# Designing a minibinder against a YqgQ family protein

The site on this YqgQ family protein from Bacilli mixes two kinds of chemistry. Its helices expose nonpolar side chains beside glutamates and lysines, and an adjoining loop adds further polar groups. A binder has to cover the greasy surface without burying charges that lack a partner.

Target sequence: MESMLDVRKLLKKYNIFIYTRDPVGDAILMEMELEELFKAGLISNDDYLKARMILEKEKKKRSKADSS

Starting binder sequence: SVEAEVARMSRIVKQAIRIVMAMVNEARDDNKKQVVKVIEAFLAGVREQIAGLRDEDAKRRYRKKIDEFLAHAKKKLAQ

The predicted pose of the binder on its target:
């Protein structure tokens, strides 16, 4: 798992589709959905942690670009 | 139950984020300041519900997420 596309594919596997037209809003919602999948035992701790890292990176990237 | 409280709160927070994003996406230049006030009031109510959670870790996590999201929504409307 290396990219936002991979995170979206993982969520799509569970019929979770997040498109608010705002990448930061999307990332926040995706974090919440991933936590629920992890607590339900549906995804591994490794996949959960990797996905969270990708989402945090995306939020930081988008926040930095907006403030330029 | 405590677990049921957290599950319900997760659904409330996710729905709140979607509602606020819809308001942000539909905002106009002539009503942006009013939209910010509506969003602030709406999310303050969600924060009060979060404050009622017995799970202190969940309370901290959801409050942080609401704060992060409010800051983002306000920044987007200020553009």
């Amino acid at each position: 798992m290396e990219s936002m596309l991979d995170v979206r594919k993982l969520l799509k596997k569970y019929n979770i589709f997040i498109y608010t037209r705002d990448p930061v809003g999307d990332a926040i919602l995706m974090e919440m959905e991933l936590e629920e999948l992890f607590k339900a035992g549906l995804i591994s701790n490794d996949d959960y942690l990797k996905a969270r890292m990708i989402l945090e990176k995306e939020k930081k990237k988008r926040s930095k670009a907006d403030s330029s | 139950s405590v677990e049921a409280e957290v599950a319900r709160m997760s659904r409330i927070v996710k729905q709140a984020i979607r509602i606020v994003m819809a308001m942000v996406n539909e905002a106009r230049d002539d009503n942006k300041k009013q939209v910010v006030k509506v969003i602030e009031a709406f999310l303050a109510g969600v924060r009060e519900q979060i404050a009622g959670l017995r799970d202190e870790d969940a309370k901290r996590r959801y409050r942080k997420k609401i704060d992060e999201f409010l800051a983002h929504a306000k920044k987007k409307l200020a553009q």

The structures and effects described here come from computational prediction, with no binding measured. The 79-residue binder meets the target through helices 1 and 3. Each step edits the incumbent, the best design so far, and is compared with it. Residues belong to the binder unless marked as the target's.

## 1. N25M + K65G + K76A

On helix 1, N25 hydrogen-bonds to the backbone of target T20. On helix 3, K65 forms a salt bridge with target E31 and lies against target M32, while K76 pairs with target D22.

The predicted effect is strongly negative, and no reliable pose emerges. The new side chains cannot make those polar bonds, and glycine may also destabilize the helix.

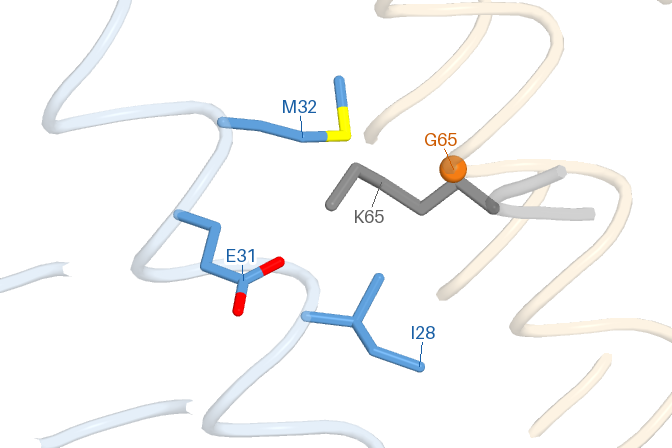
K65G beside target I28, E31 and M32, with the old side chain gray, the new one orange and target residues blue. Throughout, dashed lines are the polar contacts of just the one model drawn; the description keeps to bonds found in a majority of the models.

## 2. E68Y

E68, on helix 3, touches target I28 and forms a salt bridge with target K59, but sits near the like charge of target E31.

The variant is a better predicted binder and becomes the incumbent. Y68 rests against target V24, I28 and K59. Elsewhere, I17 reaches target I28 and Y62 slips off target M32. Covering nonpolar surface and removing a repulsion probably outweigh the lost salt bridge.

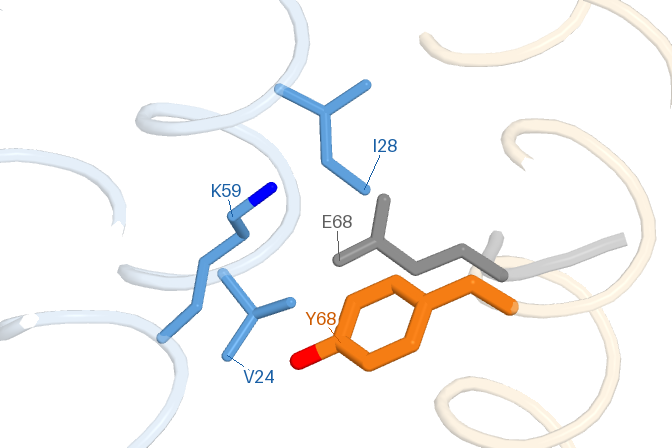
E68Y with target V24, I28 and K59.

## 3. R61W + Y68V + H72F

All three edits are on helix 3. R61 pairs with target E35, Y68 covers target V24 and I28, and H72 hydrogen-bonds to target D22.

A much weaker binder is expected, and its placement is uncertain. Two acids lose their partners and a small side chain replaces the tyrosine ring, any of which could be responsible.

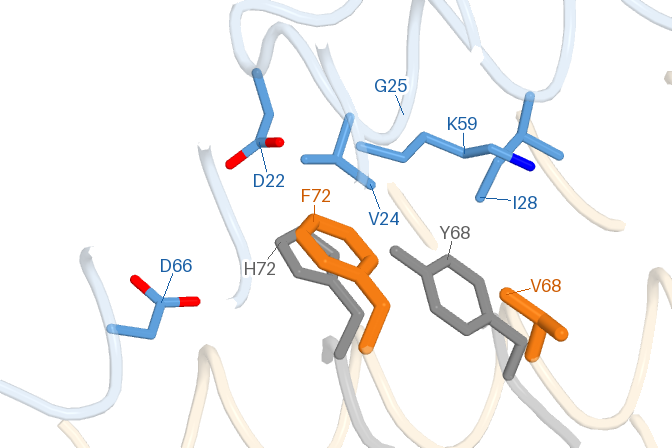
H72F and Y68V near target D22, V24, I28 and K59.

## 4. K14V + N25T + K76W

K14, on helix 1, lies across target L29 and M32 and forms salt bridges with target E33 and E36. N25 bonds to the target T20 backbone, and K76 pairs with target D22.

This is a far poorer predicted binder, without a dependable pose. Removing two positive charges that face acids is a plausible cause.

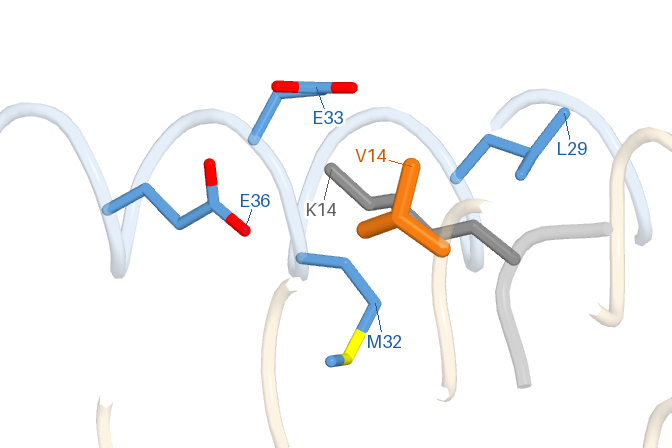
K14V with target L29, M32, E33 and E36.

## 5. E26D

E26, on helix 1, has no stable contact with the target.

The predicted effect is neutral, and the incumbent stays. D26 keeps the charge and is equally unengaged. K75 gains a hydrogen bond to the backbone of target S63, without evident benefit.

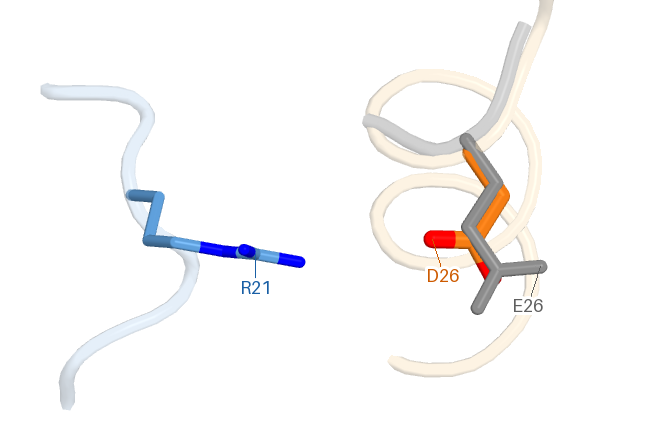
E26D near target R21.

## 6. Y62R + Y68F + F69Y

Along helix 3, Y62 grazes target M32, Y68 contacts target V24, I28 and K59, and F69 leans on target I28.

The variant is expected to be a weaker binder. R62 pairs with target E35 but nears the positive target K39. F68 loses target V24, and Y69 hydrogen-bonds to target D22. Meanwhile N25 and K76 lose their bonds to the target loop, so the new polar contacts may come at the expense of more useful ones.

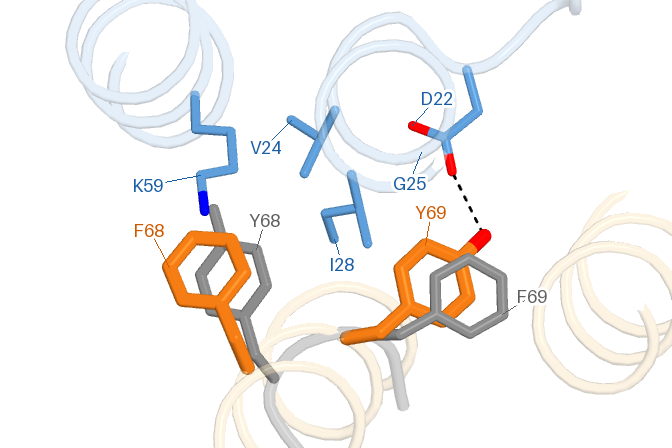
Y68F and F69Y with target D22, V24, G25, I28 and K59.

## 7. I17V + E26D + K75R

I17, on helix 1, touches target I28 and L29, while E26 has no steady partner. K75, on helix 3, only brushes target S63 and S67.

The predicted effect is positive, and all three edits carry forward. V17 retains target L29, and R75 forms a salt bridge with target D66. Since E26D alone is neutral, the smaller valine or the new charge pair is the likelier source of the gain.

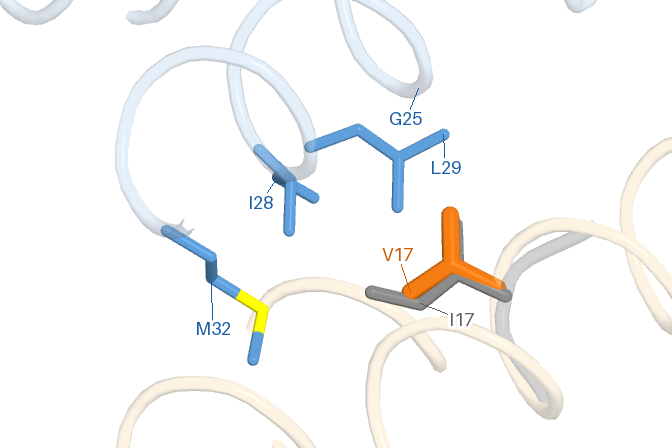
I17V with target G25, I28, L29 and M32.

## 8. K65H

K65 lays its carbon chain over target I28 and M32 and pairs its amine with target E31.

This single edit gives a far poorer predicted binder. H65 touches the same residues, and Y62 regains target M32, but the salt bridge is gone. A shorter, mostly neutral histidine probably cannot offset the charge of target E31.

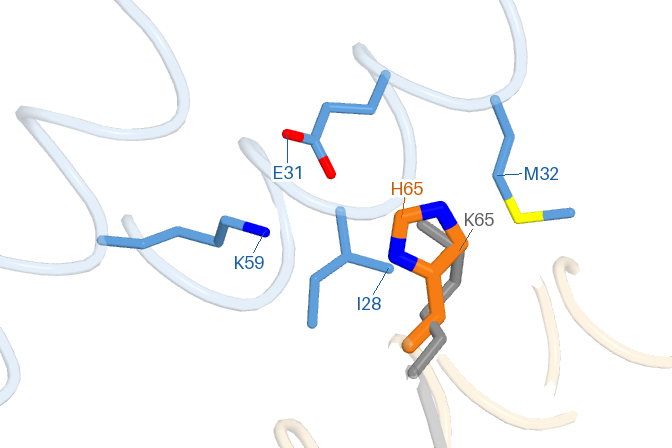
K65H with target I28, E31, M32 and K59.

## 9. V17S + Y68I + K76E

V17 rests on target L29, Y68 spans target V24, I28 and K59, and K76 pairs with target D22.

The variant is expected to bind much more weakly, and its pose is unresolved. Likely liabilities include an acid facing target D22, a hydroxyl facing leucine and the missing ring.

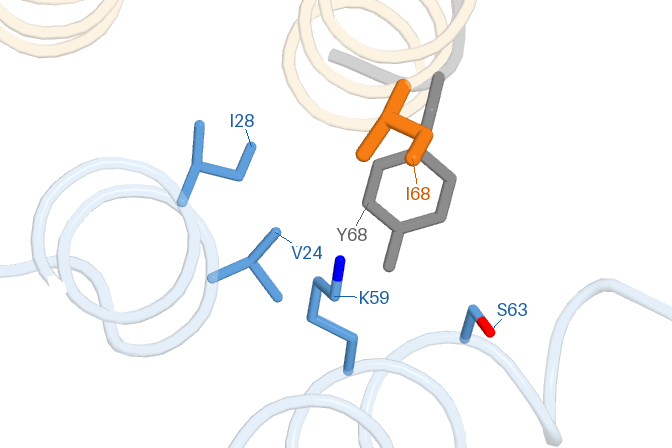
Y68I, laid onto the earlier design's pose, with target V24, I28, K59 and S63.

## 10. R61K + Y68A + H72V

R61 forms a salt bridge with target E35. Y68 and H72 both touch target V24, and H72 also bonds to target D22.

The predicted effect is sharply negative, with no trustworthy placement. Lysine preserves the charge at 61, so suspicion falls mainly on the two smaller side chains, which would leave nonpolar surface uncovered.

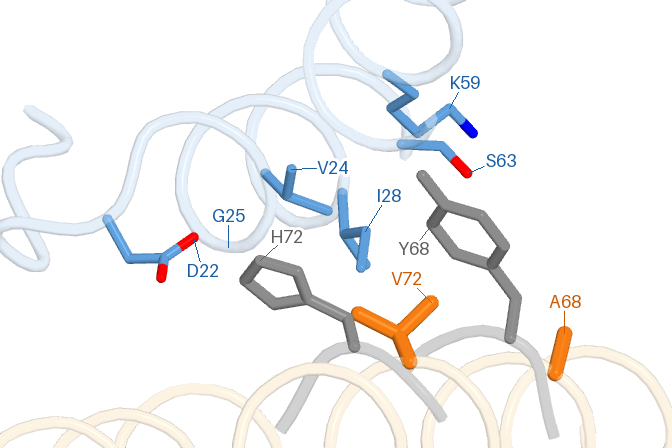
H72V and Y68A near target D22, V24, I28 and K59.

## 11. R8P + V46I + Y68E

Neither R8 on helix 1 nor V46 on helix 2 steadily touches the target. Y68 covers target V24 and I28.

A far poorer predicted binder results. E68 recovers the salt bridge with target K59 but gives up the nonpolar contacts, and K65 leaves target I28. This agrees with step 2, although proline may add to the damage by disrupting helix 1.

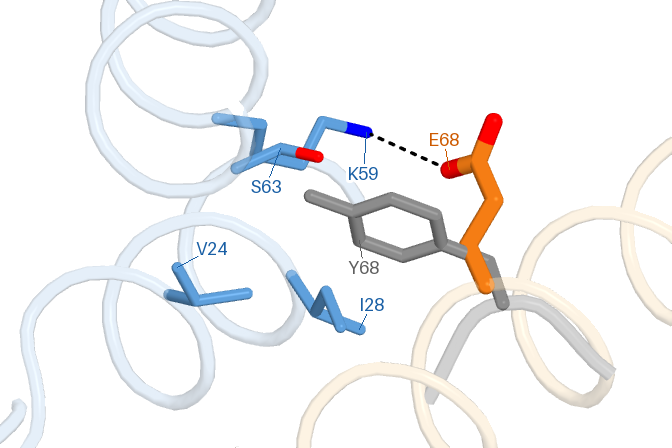
Y68E with target V24, I28, K59 and S63.

## 12. D30G + E48K + K76R

D30, in a loop, and E48, on helix 2, lack stable target contacts. K76 pairs with target D22.

This variant is expected to be a stronger binder and becomes the incumbent. R76 keeps the salt bridge, V17 gains target G25, and G30 and K48 remain unengaged. Arginine may hold the aspartate better, or a more positive binder may suit this acidic site. The contacts do not settle which edit helps.

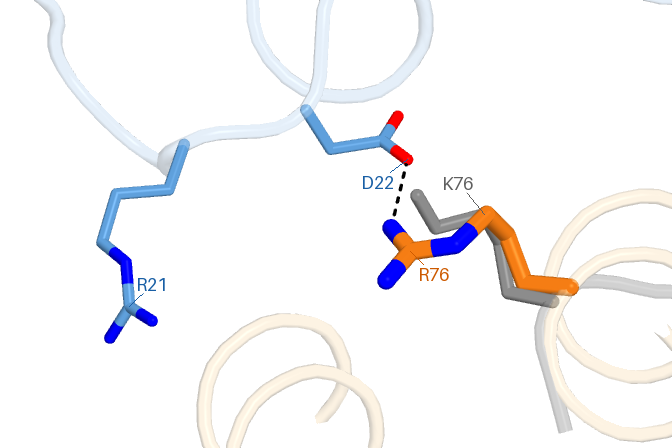
K76R with target R21 and D22.

## 13. F69L

F69 sits against target I28.

Predicted binding is essentially unchanged, and the edit is not kept. L69 touches the same isoleucine, suggesting that a ring is not required here. D26 gains a salt bridge with target R21, while K65 loses target I28.

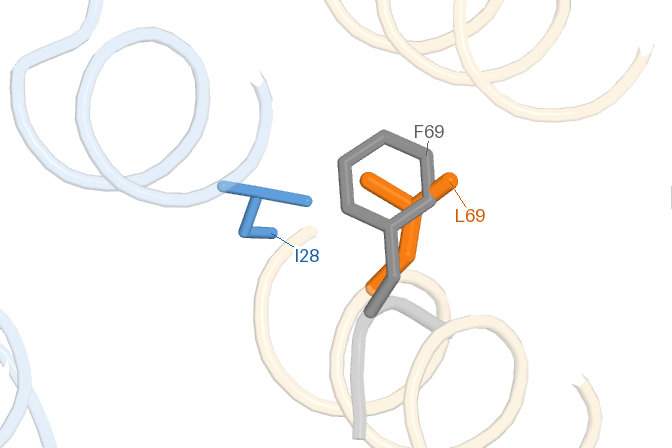
F69L against target I28.

## 14. K65H

The edit from step 8 returns on the current incumbent, where K65 still covers target I28 and M32 and pairs with target E31.

The predicted effect is negative, though less severe than before. H65 now hydrogen-bonds to target E35, and V17 loses target G25. The hydrogen bond apparently cannot replace the salt bridge.

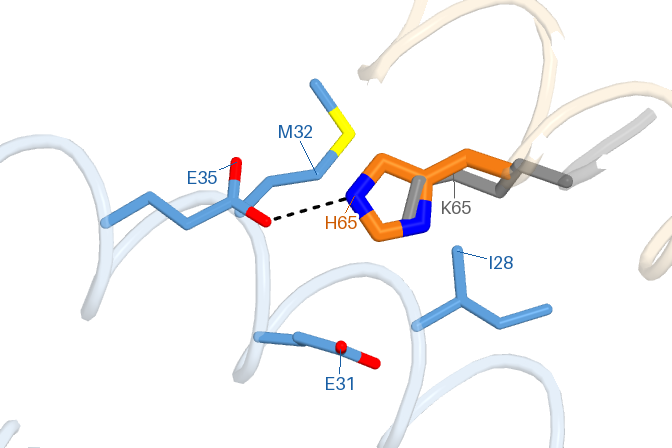
K65H with target I28, E31, M32 and E35.

## 15. R18Y + Y68E + R76K

R18, on helix 1, touches target L29. Y68 lies over target V24 and I28, and R76 pairs with target D22.

The result is a poorer predicted binder. Y18 extends to target Y19 and T20, and K76 keeps the salt bridge. E68 pairs with target K59 but loses the nonpolar contacts and approaches target E31 and E56. That repulsion probably contributes, leaving the value of Y18 itself unknown.

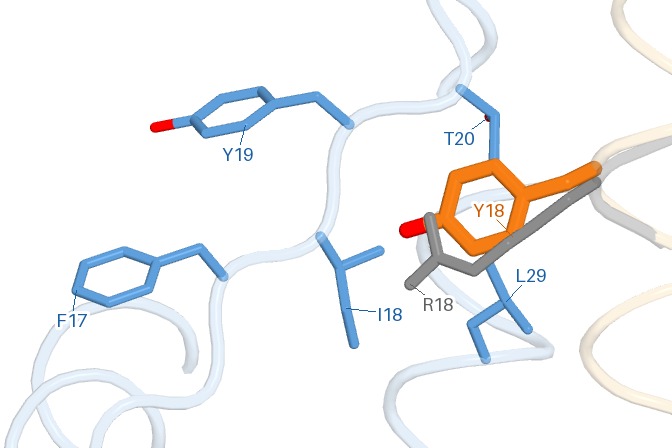
R18Y with target F17, I18, Y19, T20 and L29.

## 16. S10V + M21N + R76Y

On helix 1, S10 hydrogen-bonds to target E36, and M21 fits against target T20, D22 and G25. R76 pairs with target D22.

A much weaker binder is expected. V10 touches target M32 and E36 without the hydrogen bond. N21 bonds to target T20 but loses target G25, and Y76 finds no steady partner. K65 and Y68 both leave target I28, suggesting that helix 3 loosens once its end is unanchored.

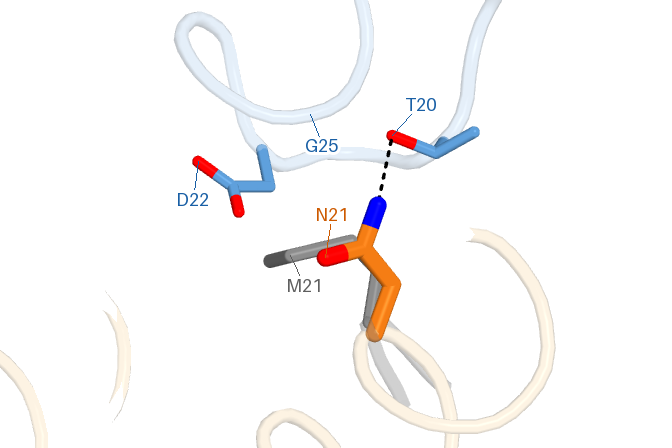
M21N with target T20, D22 and G25.

## 17. Y62F

Y62 makes only glancing contact with target M32.

The predicted effect is negligible, so the incumbent stands. F62 is just as peripheral, and the hydroxyl appears dispensable.

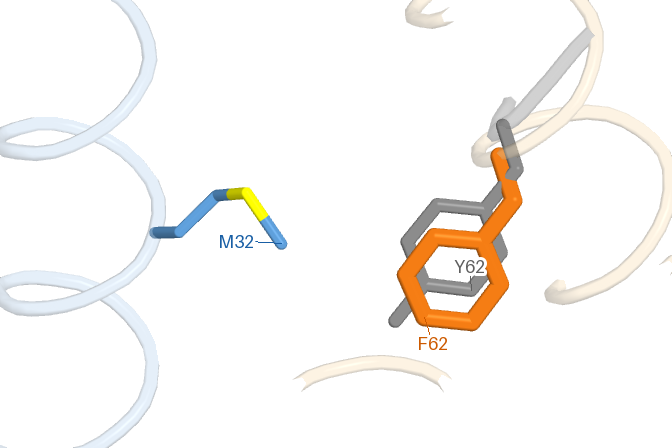
Y62F near target M32.

## 18. A22S

A22, on helix 1, makes no steady target contact.

The variant is about as good a predicted binder as the incumbent and is not adopted. S22 also stays clear of the target, which probably explains the tolerance.

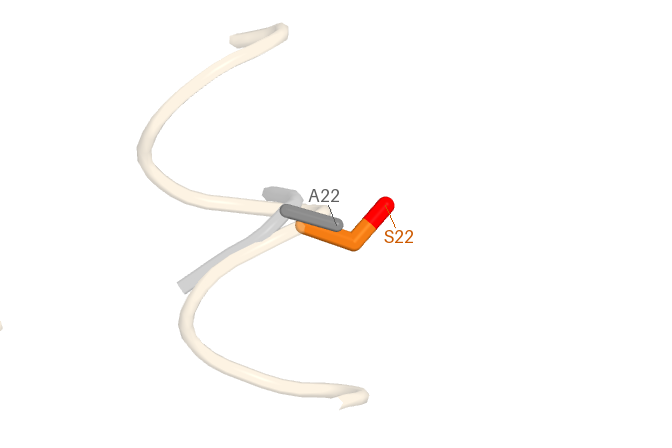
A22S, with no target residue close enough to be drawn.

## The resulting design

The best design comes from step 12 and carries I17V + E26D + D30G + E48K + Y68 in place of E68 + K75R + K76R. It is a far better predicted binder than the start, with a confidently modelled interface.

Final binder sequence: SVEAEVARMSRIVKQAVRIVMAMVNDARDGNKKQVVKVIEAFLAGVRKQIAGLRDEDAKRRYRKKIDYFLAHAKRRLAQ

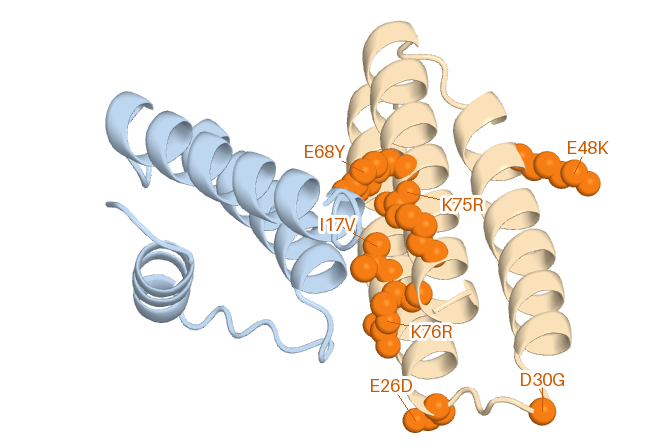
The final complex, with the target pale blue, the binder pale orange and side chains that differ from the start as orange spheres.

## What this target wants

The predictions favor nonpolar cover over target V24, G25, I28, L29 and M32, bordered by partners for the surrounding acids. The clearest preferences, each isolated by a single edit, are tyrosine over glutamate at 68 and lysine over histidine at 65. V13, V17 and M21 supply packing from helix 1, and position 69 accepts phenylalanine or leucine.

Around the rim, the favored design pairs K14 with target E33 and E36, R61 with target E35, and R76 with target D22. S10, N25 and H72 add hydrogen bonds to target E36, T20 and D22, respectively. These positions are only edited in combination, so their individual importance is less certain.

The predictions argue against an acid or a small side chain at 68, against removing the positive charge at 65 or 76, and against stripping several polar contacts at once. Conservative edits at 22, 26 and 62 make little predicted difference.